Biochemist: What is the target, and where on it does the binder sit? These are the starting sequences, numbered sequentially along each chain, not by an antibody scheme.
Target: MKFPAHGSAHIHREGQFLIAEIGGPWNAELIHYYRELMAEQVPAVAAQGPWGLILEIRGAALCPPEAVEGIRRGVVEHASNWRRICTAYVIAPDVEGYGVTDRVWRGIYAGIMPFDIFEHMADAREWTQRHLDAPPPA
Starting nanobody: EVQLVESGGGLVQPGGSLRLSCAASDYSLSDYGVGWYRQAPGKGREFVAAITDLGEAYYADSVKGRFTISRDNSKNTVYLQMNSLRAEDTAVYYCAAQDYRDTDKMYWGQGTQVTVSS

Here is the predicted structure of the unmutated complex.
């Protein structure tokens, strides 16, 4: 059986949360597919107000340096044009690269929006809701 | 806690220029990503520009080519050079800083008014 060279991605909306699950190797095909899924969801959620992204990472949390830059450009786009105000990652301890890549992830968001990393979806949801309830001071 | 002070705002004619400064007195900003945001009357706060601790700059589409963000770590200051100003750039401008090691916290300045009017 041939295993794909790509991973998987899924996004759904819960009110002003977009919740994404991404698994497998972070290659150009996966990143392109993820961006297409986001493009389908973001206009509708942004029309209703500020929103937060929760991104659950499965399998591996390591990606090529060019993927990091692509992610940052997307974050800036969503912050500047599409009302995303915070981002949480969910990374369980069994994910390859757990704890090793935190600085890379935090560096992507520094200066742009609040960001944190959680082991459990429930904690990420609570954190995200707090930011949606109390947006940055005027 | 980090205290940020913006300066350099004012009244300017369309097509004019201003340079905003964001300074910290008690903390080194060298490990911080720093961003500029603006809020016009009756609108939400919007992202303008950001600069990483390594000096990489990012801009909202509405200001690309007109605004330049830069940092001078020797003066512990981040600048926003605003050229070709337009009426729609009128807003209170805020700087915000995050240590990339603790991105849960964003520290905000008090804001400086920029008014573009003929």
């Amino acid at each position: 059986m041939k295993f794909p060279a790509h991973g998987s991605a899924h996004i759904h909306r819960e009110g002003q949360f977009l919740i994404a699950e991404i698994g497998g190797p972070w290659n150009a095909e996966l990143i392109h597919y993820y961006r297409e899924l986001m493009a389908e969801q973001v206009p509708a959620v942004a029309a209703q107000g500020p929103w937060g992204l929760i991104l659950e990472i499965r399998g591996a949390a390591l990606c090529p340096p060019e993927a990091v830059e692509g992610i940052r450009r997307g974050v800036v786009e969503h912050a500047s044009n599409w009302r995303r105000i915070c981002t949480a990652y969910v990374i369980a301890p069994d994910v390859e690269g757990y704890g090793v890549t935190d600085r890379v992830w935090r560096g992507i968001y520094a200066g742009i929006m609040p960001f944190d990393i959680f082991e459990h979806m429930a904690d990420a949801r609570e954190w995200t809701q707090r930011h949606l309830d109390a947006p940055p001071p005027a | 806690e980090v205290q940020l002070v913006e300066s350099g705002g004012g009244l300017v004619q369309p097509g004019g220029s201003l340079r905003l400064s964001c300074a910290a007195s008690d903390y080194s900003l060298s490990d911080y990503g720093v961003g500029w945001y603006r809020q016009a009357p009756g609108k939400g706060r919007e992202f303008v520009a950001a600069i990483t601790d390594l000096g990489e700059a990012y801009y909202a589409d509405s200001v690309k080519g007109r605004f330049t963000i830069s940092r001078d770590n020797s003066k512990n200051t981040v600048y926003l050079q605003m050229n070709s100003l337009r009426a729609e750039d009128t807003a209170v401008y805020y700087c915000a800083a995050q240590d990339y090691r603790d991105t849960d916290k964003m520290y905000w300045g008090q804001g400086t008014q920029v008014t573009v009017s003929s």

Structural biologist: The target is a STAS/SEC14 domain-containing protein from Rhodocyclales, possibly one domain of a longer chain. The site combines helix residues (Arg72, Val76, Ala79, Ser80, Arg103, Arg106, Gly107), a strand with Phe115 and Asp116, and a loop from Ala110 to Pro114, with the C-terminal tail nearby. Everything here, contacts and binding effects alike, is judged from computed models of the complex, not from experiments.

Biochemist: Take the mutant p.Tyr58Asn/p.Thr103Pro. What do the binder's old residues do?

Structural biologist: In the parent, here the starting design, Tyr58 in CDR2 packs against the target's Arg72 and Val76. Thr103 in CDR3 hydrogen-bonds to the target's Arg106 and pairs with Phe115 through both backbone and side chain. The double mutant is predicted to bind worse, and the model gives no reliable placement to read contacts from. Both substitutions remove a hydroxyl, and Asn also lacks the ring, which may contribute, but the pair can't be separated. The parent stays.

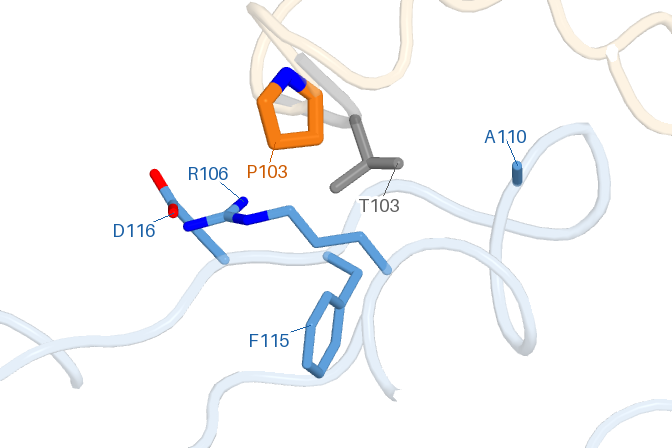
Close-up of p.Thr103Pro, old side chain gray, new one orange, and the target's Arg106, Ala110, Phe115 and Asp116 blue. Throughout, dashed lines are the polar contacts of just the one model drawn; some don't hold up in repeat predictions, and the text doesn't count them.

Biochemist: Next is p.Gln98Asn, one methylene shorter with the same amide. What does Gln98 hold?

Structural biologist: This CDR3 side chain packs on the target's Ala110 and hydrogen-bonds to the backbone of Gly111, Ile112 and Met113. The mutant is predicted to bind far better and becomes the parent. Asn98 keeps the Ala110 packing and the bonds to Gly111 and Met113, but loses the one to Ile112. The contact list therefore doesn't explain the gain; perhaps the shorter amide simply fits better.

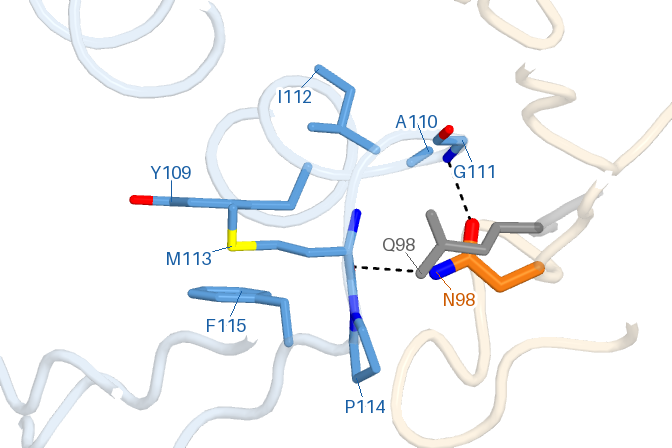
Close-up of p.Gln98Asn with the target's Tyr109, Ala110, Gly111, Ile112, Met113, Pro114 and Phe115.

Biochemist: With Asn98 in place, consider p.Asn98Phe/p.Asp104Met. Asp104 seems oddly placed, so close to the target's Asp116.

Structural biologist: It is a like-charge neighbor, yet it also pairs with the target's Phe115 through the backbone and hydrogen-bonds to Trp127. The double mutant is predicted to bind far worse, with no dependable pose. Phe98 can't replace the amide's hydrogen bonds, a plausible cost, though Met104 may share the blame. Neither is kept.

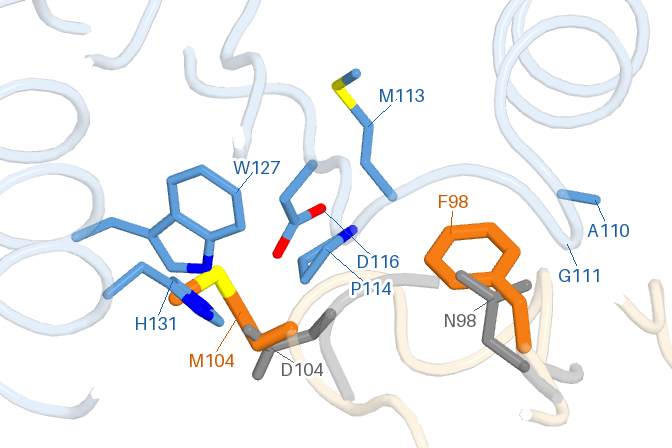
Close-up of p.Asn98Phe/p.Asp104Met laid onto the parent's pose, with the target's Ala110, Gly111, Met113, Pro114, Asp116, Trp127 and His131.

Biochemist: And p.Tyr100Asp? Tyr100 lies against the target's Arg103, so an acid might find a partner.

Structural biologist: On charge alone, that is reasonable. Even so, the mutant is predicted to bind far worse, and the model can't settle on a pose. Any attraction to arginine evidently isn't enough; burying a charge may cost more than it returns. Tyr100 remains.

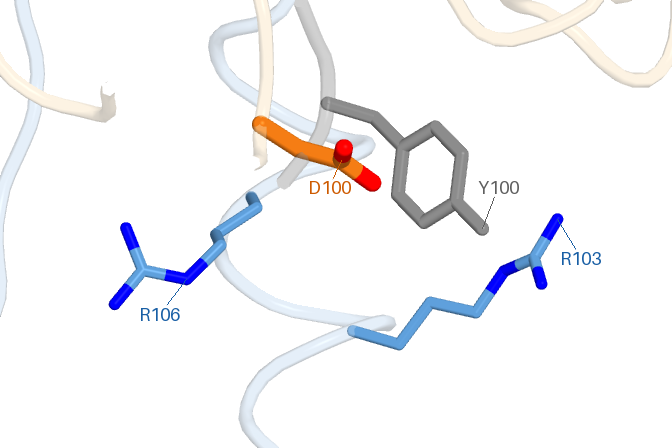
Close-up of p.Tyr100Asp with the target's Arg103 and Arg106.

Biochemist: What about p.Gly35Thr in CDR1?

Structural biologist: Gly35 has no side chain and only grazes the target's Gly111. The mutant is predicted to bind far worse than the parent, again without a trustworthy pose. A likely reason is crowding, since threonine adds bulk where there was none.

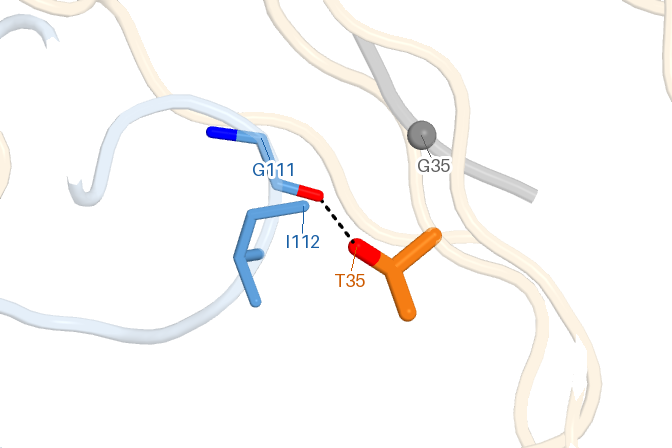
Close-up of p.Gly35Thr with the target's Gly111 and Ile112.

Biochemist: Then p.Thr103Val, which keeps nearly the same shape but swaps a hydroxyl for a methyl.

Structural biologist: That makes it a clean test of the hydroxyl, which hydrogen-bonds to the target's Arg106 and to the backbone of Phe115. The mutant is predicted to bind far worse, and its pose is too uncertain to interpret. With size almost unchanged, the lost polarity is the likely cause. Thr103 stays.

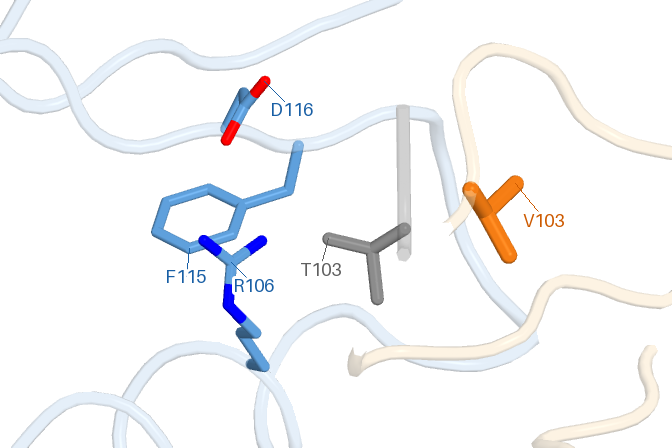
Close-up of p.Thr103Val laid onto the parent's pose, with the target's Arg106, Phe115 and Asp116.

Biochemist: p.Gly33Ala adds a single methyl in CDR1. What is nearby?

Structural biologist: Gly33 just skims the target's Ala110 and Gly111. The mutant is predicted to bind better, so Ala33 joins Asn98 in the parent. Ala33 now packs on Ala110, a small nonpolar contact that plausibly helps. In exchange, Asn98 loses its bond to the Met113 backbone, and Tyr100 leaves Arg103.

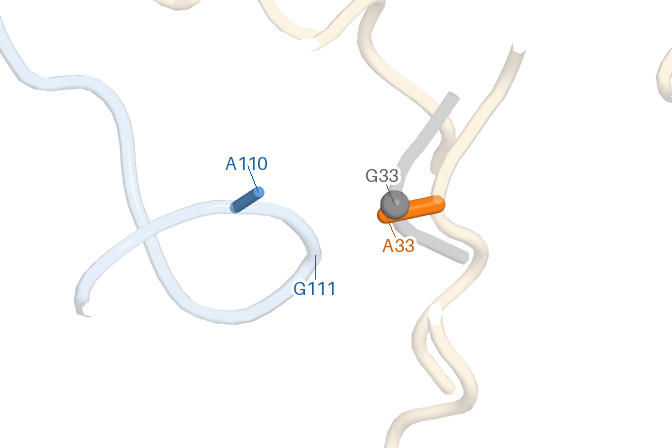
Close-up of p.Gly33Ala with the target's Ala110 and Gly111.

Biochemist: Back to position 103 with p.Thr103Phe. Could a large ring make up for the hydroxyl?

Structural biologist: Thr103 still has its bonds to the target's Arg106 and Phe115, and it packs on Ala110. The mutant is predicted to bind far worse. Phe103 keeps only the packing on Arg106, and the backbone pairing with Phe115 disappears at both 103 and 104. The ring can't form the hydroxyl's hydrogen bonds, which agrees with the valine result.

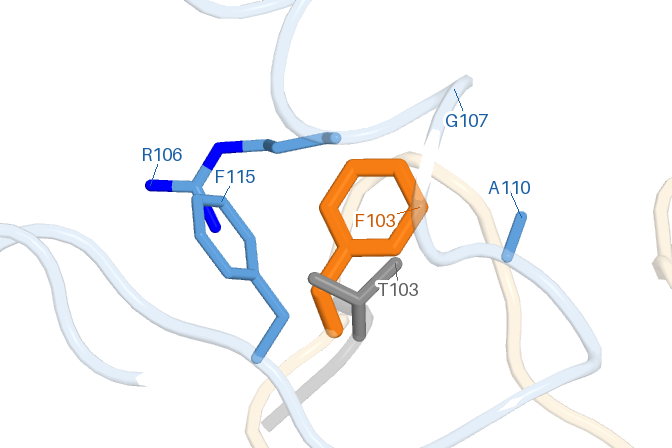
Close-up of p.Thr103Phe with the target's Arg106, Gly107, Ala110 and Phe115.

Biochemist: Does p.Gly35Thr behave differently now that Ala33 is present?

Structural biologist: Gly35 still only brushes the target's Gly111. The mutant is once more predicted to bind far worse, with no pose worth reading. Added bulk remains the simplest explanation, and the new background doesn't relieve it.

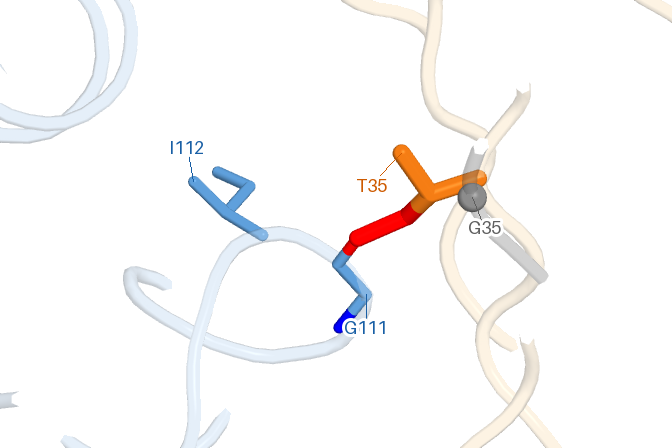
Close-up of p.Gly35Thr in the Ala33 parent, with the target's Gly111 and Ile112.

Biochemist: Now p.Val34Ile/p.Asp104Trp.

Structural biologist: Val34 lightly touches the target's Gly111. Asp104 now packs on Asp116 despite the like charge, pairs with Phe115 through the backbone, and makes a backbone hydrogen bond to His131. The double mutant is predicted to bind far worse. Trp104 packs on Asp116 and Trp127 and keeps the Phe115 pairing but loses His131, while Ile34 has no lasting contact. Tyr100 even regains Arg103. Extra bulk may fit poorly, but the two changes are not separated.

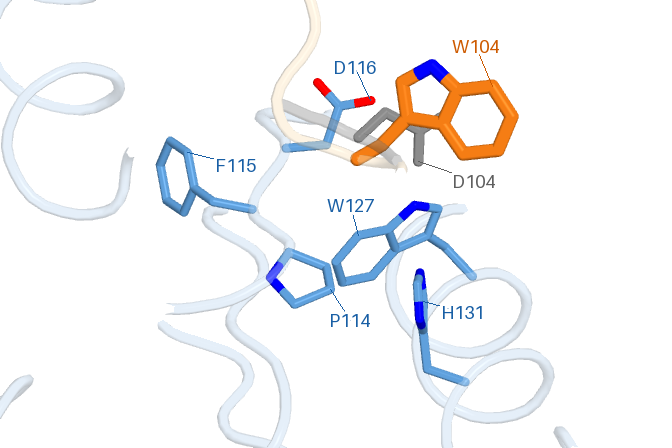
Close-up of p.Asp104Trp with the target's Pro114, Phe115, Asp116, Trp127 and His131.

Biochemist: And p.Gly35Leu, a purely nonpolar side chain at that glycine?

Structural biologist: The parent's glycine makes only its faint contact with the target's Gly111. The mutant is predicted to bind far worse, and the pose is unreliable. Since polar threonine and nonpolar leucine fare alike, size looks like the problem, not polarity.

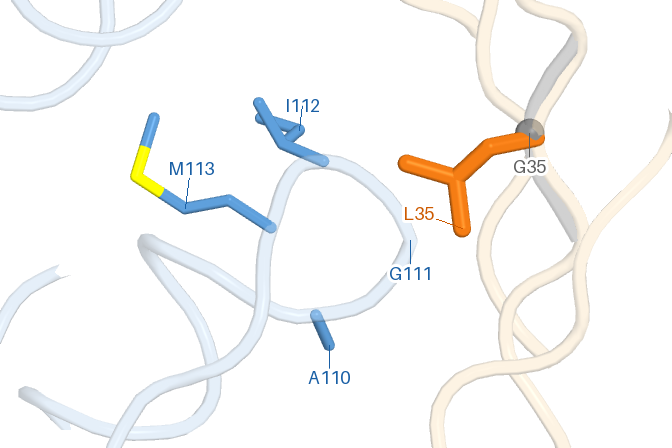
Close-up of p.Gly35Leu laid onto the parent's pose, with the target's Ala110, Gly111, Ile112 and Met113.

Biochemist: p.Ala50Gly/p.Asp104Trp brings tryptophan back with a different partner.

Structural biologist: Ala50 in CDR2 packs on the target's Gly111, and Asp104 has the contacts just described. The double mutant is predicted to bind worse. Gly50 loses its contact, whereas Trp104 keeps both backbone interactions and adds Trp127. Elsewhere, the binder's Glu56 gains a salt bridge to Arg72, and Phe47 a backbone bond to Ser80. The lost methyl contact may matter, but the gains make the result hard to explain, and neither substitution can be singled out.

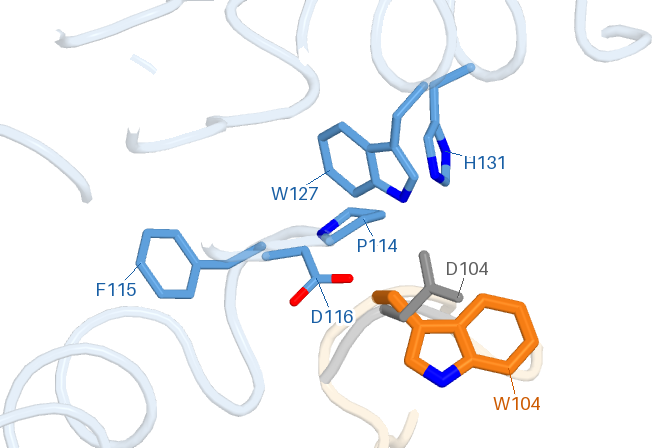
Close-up of p.Asp104Trp, from the mutant with p.Ala50Gly, with the target's Pro114, Phe115, Asp116, Trp127 and His131.

Biochemist: p.Tyr100Phe removes only a hydroxyl. Does the binder need it?

Structural biologist: In this parent, Tyr100 packs on the target's Gly107 and Ala110. The mutant is predicted to bind about as well as the parent, so tyrosine is retained. Phe100 packs on Arg103 instead, and Asp104 picks up Trp127. The hydroxyl made no listed hydrogen bond here, which fits its small effect.

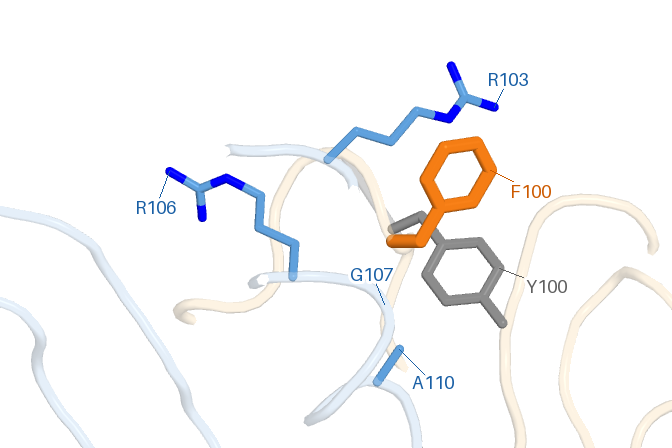
Close-up of p.Tyr100Phe with the target's Arg103, Arg106, Gly107 and Ala110.

Biochemist: Consider p.Asn98Gln/p.Met106Arg, which restores the longer amide and adds a charge.

Structural biologist: Asn98 hydrogen-bonds to the backbone of the target's Gly111, and the binder's Met106 packs on Gly111, Met113 and Pro114. The double mutant is predicted to bind far worse. Gln98 merely skims Met113, Pro114 and Phe115, the new arginine keeps only Pro114, and the backbone pairing of 103 and 104 with Phe115 is lost. A charged side chain probably suits this nonpolar patch poorly, though the longer amide may also contribute.

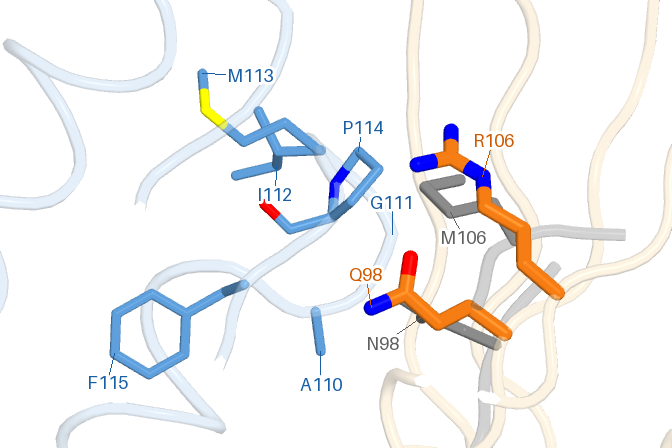
Close-up of p.Asn98Gln/p.Met106Arg with the target's Ala110, Gly111, Ile112, Met113, Pro114 and Phe115.

Biochemist: p.Asp104Met on its own should show whether losing the like charge helps.

Structural biologist: The parent's Asp104 sits beside the target's Asp116, with backbone bonds to Phe115 and His131. The mutant is predicted to bind worse. Met104 packs on Asp116 and Trp127 and keeps His131, but the Phe115 pairing goes. Removing the repulsion is not enough; a small polar side chain may simply suit this spot better than a larger nonpolar one.

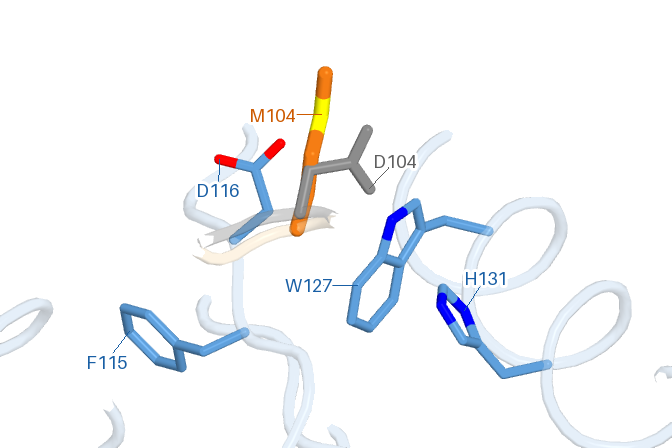
Close-up of p.Asp104Met with the target's Phe115, Asp116, Trp127 and His131.

Biochemist: And p.Tyr100Gln/p.Met106Phe?

Structural biologist: Tyr100 packs on the target's Gly107 and Ala110, and Met106 on Gly111, Met113 and Pro114. The double mutant is predicted to bind better, and both substitutions enter the parent. Gln100 only grazes Arg106, Gly107 and Ala110, while Phe106 keeps Met106's contacts and adds Ile112. An aromatic ring plausibly suits that nonpolar loop, but the pair was never split, so Phe106 can't take sole credit.

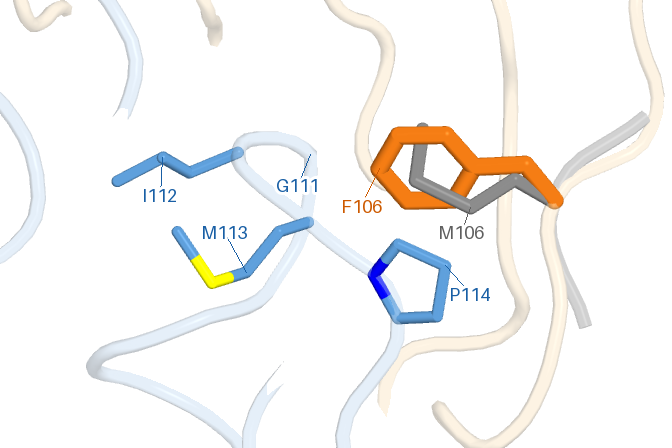
Close-up of p.Met106Phe with the target's Gly111, Ile112, Met113 and Pro114.

Biochemist: Which design comes out best overall?

Structural biologist: That last mutant. It carries p.Gly33Ala/p.Gln98Asn/p.Tyr100Gln/p.Met106Phe and is predicted to bind far better than the starting design.
Best design: EVQLVESGGGLVQPGGSLRLSCAASDYSLSDYAVGWYRQAPGKGREFVAAITDLGEAYYADSVKGRFTISRDNSKNTVYLQMNSLRAEDTAVYYCAANDQRDTDKFYWGQGTQVTVSS

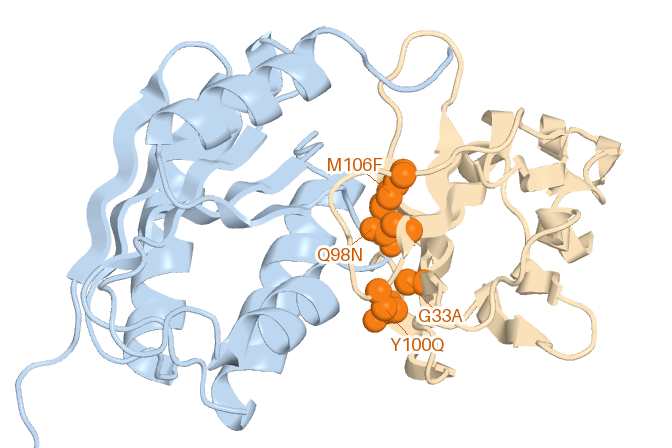
The whole final complex, target pale blue and binder pale orange, with the side chains that differ from the start as orange spheres.

Biochemist: So what does this target want from a binder?

Structural biologist: The predictions favor a CDR3 that combines hydrogen bonds with nonpolar packing. Position 103 needs threonine's hydroxyl for the target's Arg106 and Phe115; valine and phenylalanine both fail there. Position 98 favors a short amide reaching the Gly111 backbone. Position 106 appears to want a nonpolar, perhaps aromatic, side chain against Gly111 to Pro114, and probably not a charge, though both tests there came in pairs. Position 104 is best left as aspartate, despite Asp116. Position 100 tolerates phenylalanine and, in a pair, glutamine, but not aspartate.

In CDR1, position 33 accepts a methyl against Ala110, while position 35 should stay glycine. Around them, the binder's Tyr37, Arg45, Phe47, Ala50 and Tyr58 complete the modelled interface. The first three were never varied, and the other two changed only alongside another residue, so their individual importance remains open.